Designing a minibinder against the sulfur carrier protein FdhD

An arginine sits in a loop on the surface of our target, FdhD from Anaeromyxobacter sp., offering both a positive charge and a long stem to lean on. Beside it lie a short helix carrying a leucine and glutamates, and a strand with charges of both signs. Our binder has 64 residues and meets this site with two helices.

Target sequence: METSLRRAAAPAGAVAERTVLRNGGTVRDAVAVEEPLEIRVDGDRLATTMRTPGADGDLALGFLFAEGIISGVEDVGTVIHCGRPGEEGYGNVMDVRSAAGMRIDPERILEGRRFVPVSAACGVCGRLSIDHLMERIRTLPAGEPVAPALVAAGMEILARSQPVFERTGGLHAAVLVGRDGAPIASAEDVGRHNAVDKVVGAALRAGRVGPRAAAGPAPALLAVSGRAGFEIVQKAAAAGVPVIASVSAPSSLAVDLARAAGVTLCGFVRGERMNVYANGERLGLTGP

Starting binder: MELEVDVSWLTPKYREIAQGDINNYREVTKEYDEGHPFYKIALKNVKDLLRILGKIKEWRKARQ

Co-folded model of the target and the binder:
């Protein structure tokens, strides 16, 4: 749906205005909103992330899926904001409720509580190590090739899917693209990982990701505007997405994880020009 | 008050997590009074733990 070339796409909740000094004068400048979102599972606090409001349900679903707390949308009954108008945190608490039959394992919730702030003595720490990341990461089979042209097309879609960034310069973007080259979902957020969770969550709802996904061509590419850190690789692998393309560089841990997981990792992507840090054979290339 | 919570029935990994929350509550409530933010956080955390432990028991009972 072409409207007026995307100028109406920036929702009010994602952008705030501030008066700033510039070159000896004052101007009004648009900045991205950053607010906490508390994610709960069956009413129990699990995590808090600093995010840009919008698509909070998708963010929560994508996060829970990547963490292995849900196996797919089948485990989920409702996804709702909770709290009362006027109370602290209203609009910033998302509760994901299990489907009938207690589909979400509460031991996973107990394990995840390590993200909840504790007082001066932390009795549960040291759980995030390289060995634990390697143990948890889903491995993907070699699968069908993905053409560099699909990667280039996906990066073009990403470039056009950043209405809040165009106003603010302050957001990261993600696009999930199917094997047919069509976008499955796009999202923006102050957090790189949150934008990815939003597109994965949207794809889960659309039946494009998950164990019972059958609503269309499988995801082929996760395109991101920010650095591809280890968490981006973990989330892509969990969602079965074989190729990650970033405008920027990956981290060393991201490269190591991508190689172990069978994920093709591309950085500094401009058209079909790119650096390939892992599993280039999926693109028809030889090397790491 | 109560903080004699039996966690011996949990696997060692989850027992350690649960014991950590209980110990934190005990230490914080000795050091800070009821009005302090750390006290309130520790109390909230241990209440959440007890609810989750109850859910784990129900989950195990419902498993086939």
């Amino acid at each position: 749906m072409e409207t007026s070339l995307r100028r109406a796409a920036a929702p009010a909740g994602a952008v705030a205005e501030r008066t700033v000094l510039r070159n000896g004068g004052t101007v009004r400048d648009a900045v991205a909103v950053e607010e906490p979102l508390e994610i709960r599972v069956d009413g129990d606090r699990l995590a808090t992330t600093m995010r840009t409001p919008g698509a909070d349900g998708d963010l929560a679903l994508g996060f829970l899926f990547a963490e292995g707390i849900i196996s797919g949308v089948e485990d989920v009954g409702t996804v709702i904001h909770c709290g009362r108008p006027g109370e602290e945190g209203y609009g910033n608490v998302m509760d994901v409720r299990s489907a009938a039959g207690m589909r979400i394992d509460p031991e996973r919730i107990l394990e995840g509580r390590r993200f909840v702030p504790v007082s001066a003595a932390c009795g549960v720490c040291g759980r995030l190590s390289i060995d634990h990341l390697m143990e948890r990461i889903r491995t993907l089979p070699a699968g069908e090739p993905v053409a560099p042209a699909l990667v280039a097309a996906g990066m073009e879609i990403l470039a056009r899917s950043q209405p809040v960034f165009e106003r603010t310069g302050g957001l990261h973007a993600a696009v999930l693209v199917g094997r047919d080259g069509a976008p499955i979902a796009s999202a923006e957020d102050v957090g790189r990982h949150n934008a990815v969770d939003k597109v994965v969550g949207a794809a889960l709802r659309a039946g494009r990701v998950g164990p019972r996904a059958a609503a269309g061509p499988a995801p082929a590419l996760l395109a991101v505007s920010g650095r591809a850190g280890f968490e981006i690789v973990q989330k892509a692998a969990a969602a079965g997405v074989p190729v990650i393309a970033s405008v920027s560089a990956p981290s060393s841990l991201a490269v190591d994880l991508a190689r172990a997981a069978g994920v093709t990792l591309c950085g500094f992507v401009r058209g079909e020009r790119m650096n390939v840090y892992a599993n280039g054979e999926r693109l028809g290339l030889t090397g790491p | 008050m109560e903080l004699e919570v039996d966690v011996s029935w949990l696997t060692p990994k989850y027992r350690e997590i649960a014991q950590g929350d209980i110990n934190n509550y005990r230490e914080v409530t000795k050091e800070y009074d009821e009005g302090h933010p750390f006290y309130k956080i520790a109390l909230k955390n241990v209440k959440d733990l007890l609810r989750i432990l109850g859910k784990i028991k129900e989950w195990r009972k419902a498993r086939q």

All the structures are computed, and so is every effect, which comes from comparing predicted interfaces rather than from measurement. Each candidate is judged against the template, the best design up to that point.

We begin with I56Y. The binder's Ile56, in its second helix, rests against the target's Pro106, Glu107 and Leu110. The change is predicted to be damaging, and we keep the starting design. The candidate has no reliable placement on the target, perhaps because a tyrosine ring is too bulky for this spot.

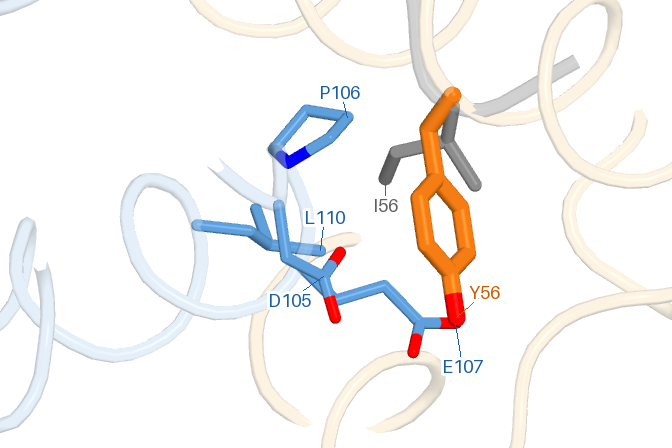
I56Y, overlaid on the template's pose near the target's Pro106, Glu107 and Leu110, with the old side chain gray, the new one orange and target residues blue. Each close-up shows one of several predicted models, with close polar atoms joined by dashes; the discussion ignores those that don't recur across predictions.

Next is E16D, in the first helix, where Glu16 only grazes the target's Val124. This is predicted to be neutral, so the template stands. The shorter aspartate makes no lasting contact, and there was probably little to lose.

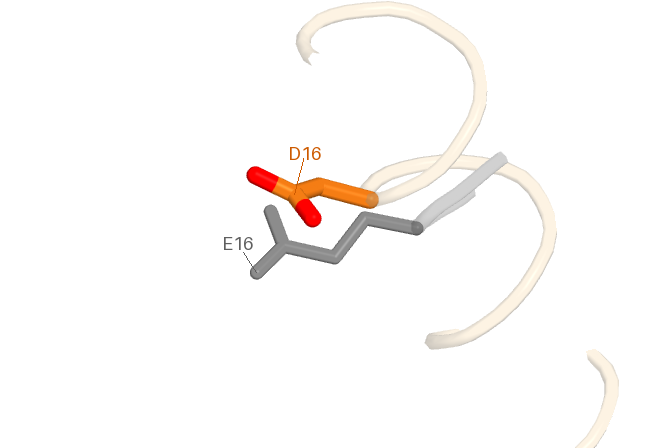
E16D, with no target residue near enough to be drawn.

L49E replaces a second-helix leucine that just brushes the target's Leu110 and Arg113, the loop arginine. The candidate is a poorer predicted binder and is set aside. Its position on the target is uncertain. Such faint contacts hardly explain the loss, though the leucine may support the binder's own fold.

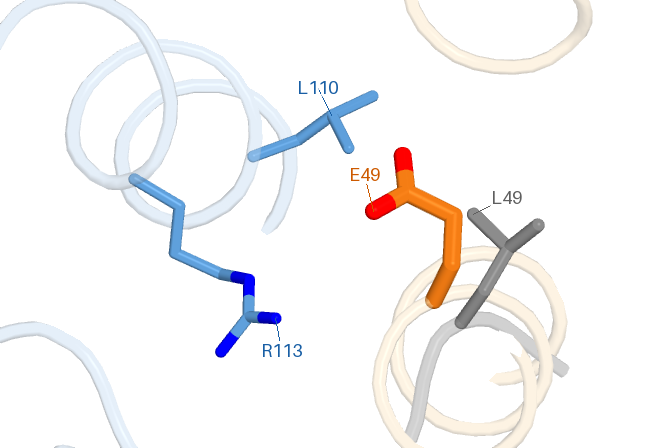
L49E beside the target's Leu110 and Arg113.

With D21W we change a first-helix aspartate that forms a salt bridge to the target's Arg113. The modelled interface improves, and this becomes the template. Tryptophan lies against the target's Leu110, Arg113 and Phe115, while the binder's Asp48 also settles against Arg113. Reaching more surface seems to repay the lost charge pair.

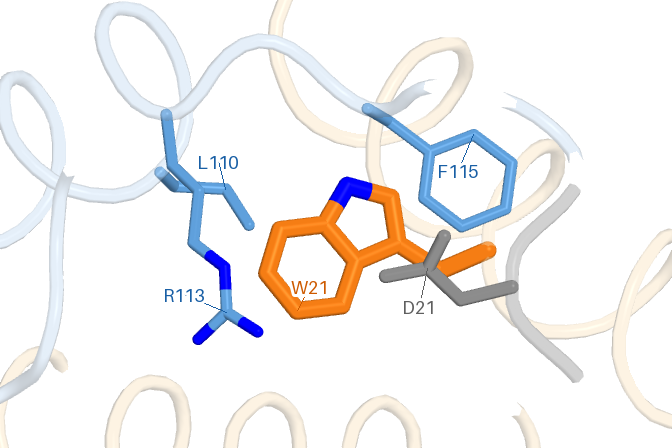
D21W with the target's Leu110, Arg113 and Phe115.

W21E then puts an acid in place of that ring and its contacts with the target's Leu110, Arg113 and Phe115. It is predicted to be tolerated, with no clear gain, and tryptophan stays. Glutamate restores the salt bridge to Arg113 and still touches Phe115. What it shares with tryptophan, and aspartate lacks, may simply be reach.

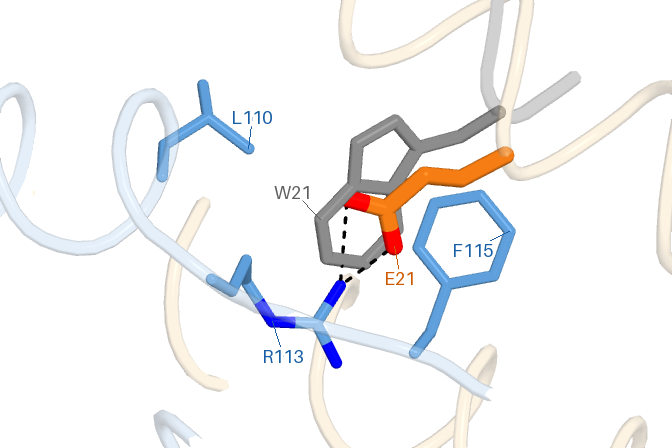
W21E with the target's Leu110, Arg113 and Phe115.

Now consider D48Q. Asp48, in the binder's second helix, pairs with both Arg45 and Arg113 of the target. The change is predicted to destabilize the complex severely, and we discard it. No dependable binding arrangement emerges. Glutamine can hydrogen-bond but is uncharged, which suggests that these arginines need a negative partner.

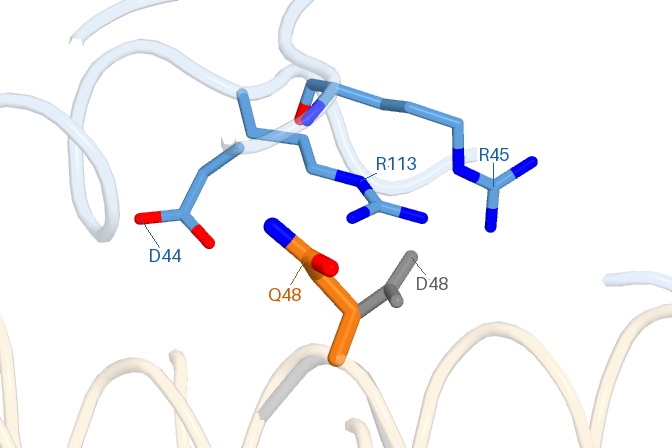
D48Q, overlaid on the template's pose near the target's Asp44, Arg45 and Arg113.

D48W swaps the same arginine-bridging aspartate for a large ring. This is predicted to be deleterious, though less so than glutamine, and Asp48 remains. Tryptophan hydrogen-bonds to the backbone of the target's Arg45 and leans on Leu110 and Arg113. That packing apparently makes up for only part of the missing charge.

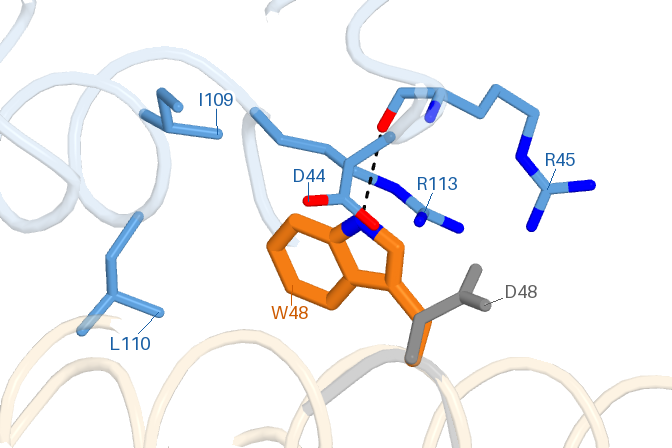
D48W among the target's Asp44, Arg45, Leu110 and Arg113.

Back in the first helix comes Y14Q. Tyr14 lies over the target's Glu107, Leu110 and Glu111, with a hydrogen bond to Glu111. The change is predicted to be advantageous, and we carry it forward. Glutamine still touches Leu110 and now hydrogen-bonds to both glutamates, so a flexible amide may suit this acidic edge better than a ring.

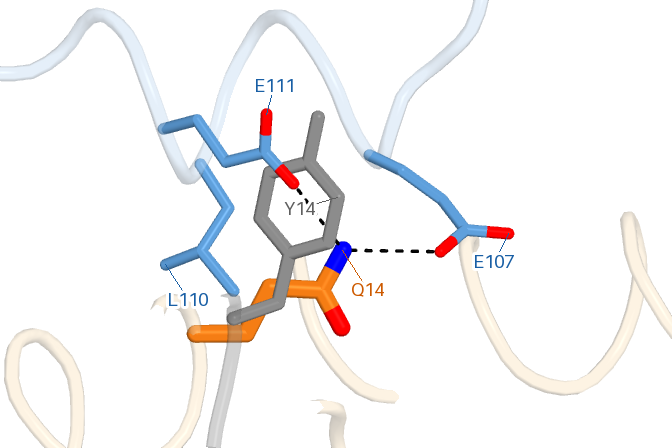
Y14Q facing the target's Glu107, Leu110 and Glu111.

R51E reverses the charge of a second-helix arginine that forms a salt bridge with the target's Asp44. The modelled interface deteriorates, so we retain arginine. Acid now faces acid, and the binder's Asp48 also loses its bridge to the target's Arg113. Repulsion is the likely cause.

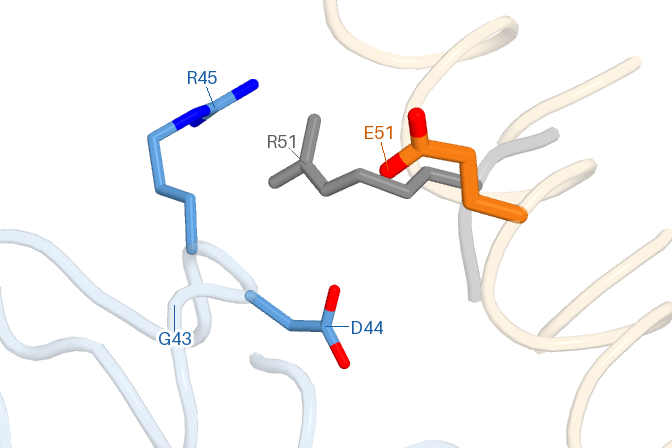
R51E near the target's Gly43, Asp44 and Arg45.

In K13Y, the outgoing first-helix lysine touches the target's Glu111, though in this template it no longer forms a salt bridge there. The candidate is a better predicted binder and takes over as template. Tyrosine keeps that contact and extends to Leu128 and His132 on another target helix, plausibly widening the interface. The binder's Glu16 now meets Leu128 too.

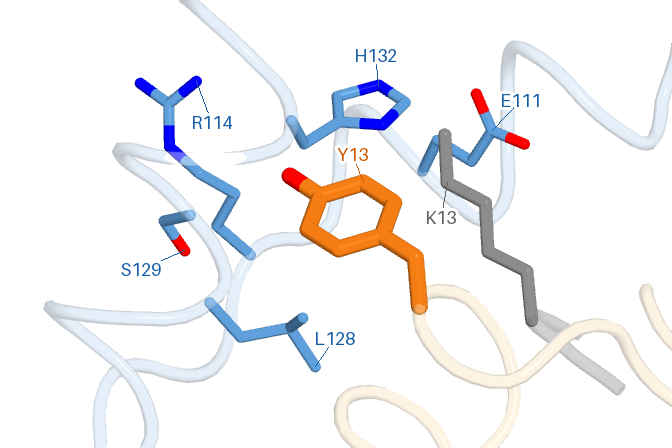
K13Y with the target's Glu111, Leu128 and His132.

R60I concerns an arginine late in the second helix, which lies along the target's Glu107 and pairs with its charge. The change is predicted to be highly damaging and is dropped. Isoleucine has no steady hold on the target, presumably lacking both the length and the charge to engage that glutamate.

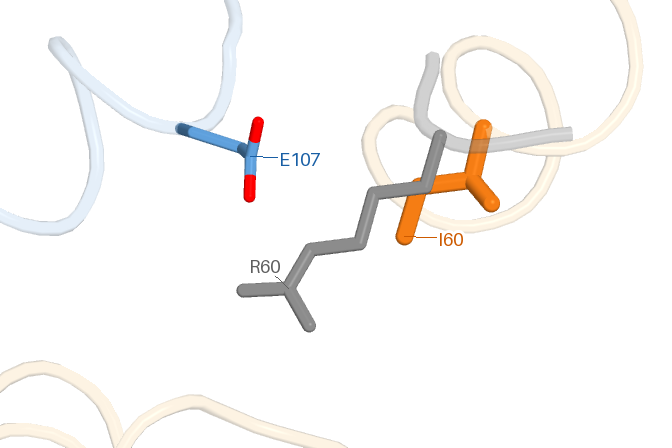
R60I opposite the target's Glu107.

We return to position 16 with E16L, where the glutamate now rests on the target's Leu128. This is predicted to stabilize the complex, and leucine joins the template. It contacts the target's Cys125 and Leu128, while the binder's Trp21 trades the target's Phe115 for Pro117. A nonpolar side chain probably suits this greasy patch better than either acid.

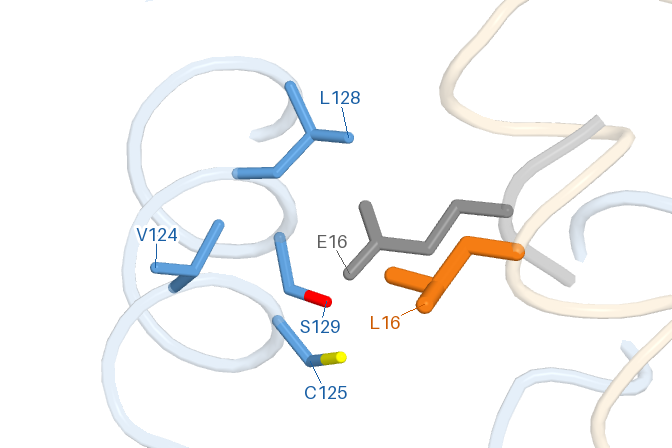
E16L near the target's Val124, Cys125 and Leu128.

A62E changes an alanine near the binder's C terminus that has no regular contact with the target. The modelled interface deteriorates sharply, and alanine stays. Yet the glutamate gains a salt bridge to the target's Arg103. Farther away, the binder's Trp21 and Asp48 lose hydrogen bonds to the target's backbone, but the contacts do not show why a change here should cost so much.

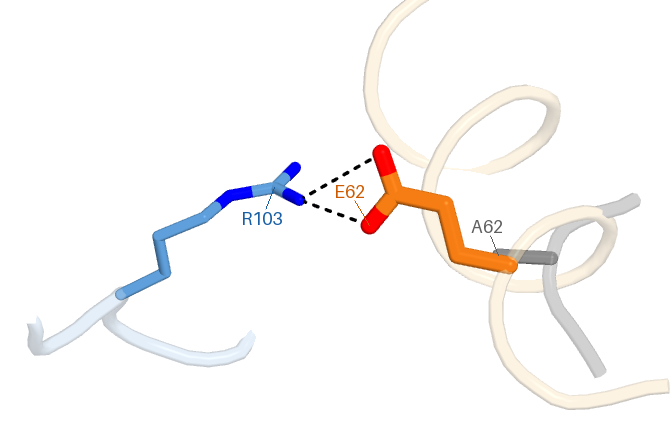
A62E next to the target's Arg103.

N45W takes us to the binder's Asn45, in the second helix, which has a backbone hydrogen bond with the target's Arg113. The change is predicted to be beneficial, and we adopt it. Tryptophan preserves that bond while spreading over the target's Arg45, Leu46, Ala47 and Arg113. It appears to fill space between strand and loop that asparagine left open.

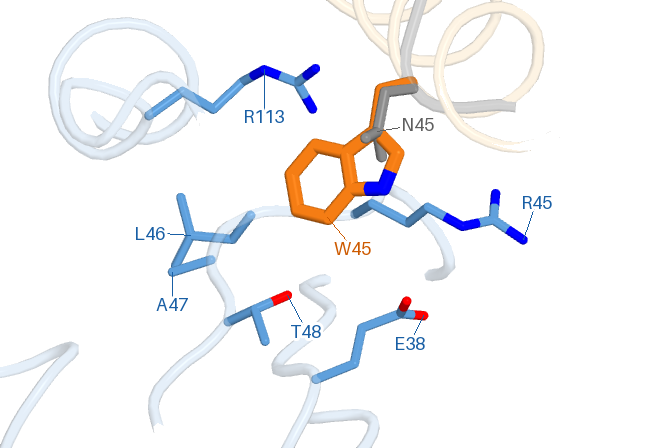
N45W with the target's Arg45, Leu46, Ala47 and Arg113.

Y13W enlarges the binder's ring that rests on the target's Glu111, Leu128 and His132. It is predicted to be neutral, and tyrosine is retained. Tryptophan adds contacts with the target's Arg114 and Ser129 and a hydrogen bond to His132, while the binder's Ile17 slips off the target's Leu110. The gains and losses may cancel.

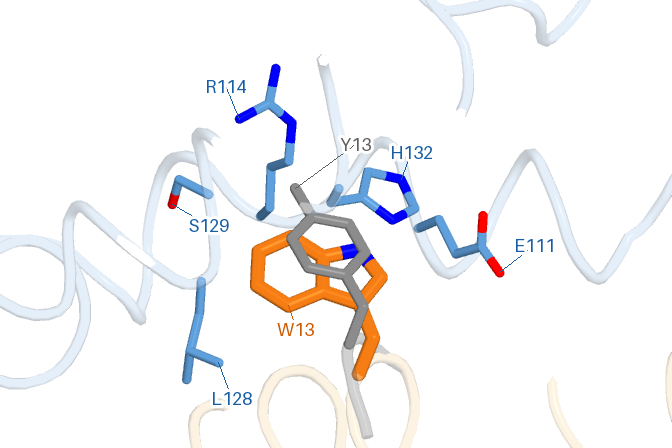
Y13W with the target's Glu111, Arg114, Leu128, Ser129 and His132.

The best design overall is therefore K13Y+Y14Q+E16L+D21W+N45W. It is a far better predicted binder than the starting design, and its interface is modelled with confidence.

Final binder: MELEVDVSWLTPYQRLIAQGWINNYREVTKEYDEGHPFYKIALKWVKDLLRILGKIKEWRKARQ

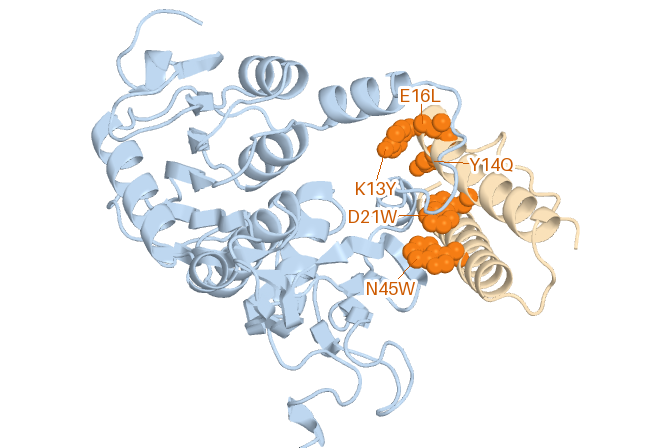
The whole final complex, with the target pale blue, the binder pale orange and the side chains that differ from the start as orange spheres.

So what does this target want? The predictions favor a binder that complements its charges: Asp48 toward the target's Arg45 and Arg113, Arg51 toward its Asp44, and Arg60 toward its Glu107. They favor an amide at binder position 14 for the target's Glu107 and Glu111, and the compact Ile56 against its Pro106 and Leu110.

Around these, they favor broader packing from the binder: tryptophan at 45 between strand and loop, tyrosine or tryptophan at 13, and leucine at 16 near the target's Leu128. At 21, tryptophan or glutamate serves beside the target's Arg113.

They argue against removing the binder's charge at 48 or 60, placing glutamate at 49, 51 or 62, and putting tyrosine at 56. As positions 13 and 62 show, an added contact need not make a better predicted binder.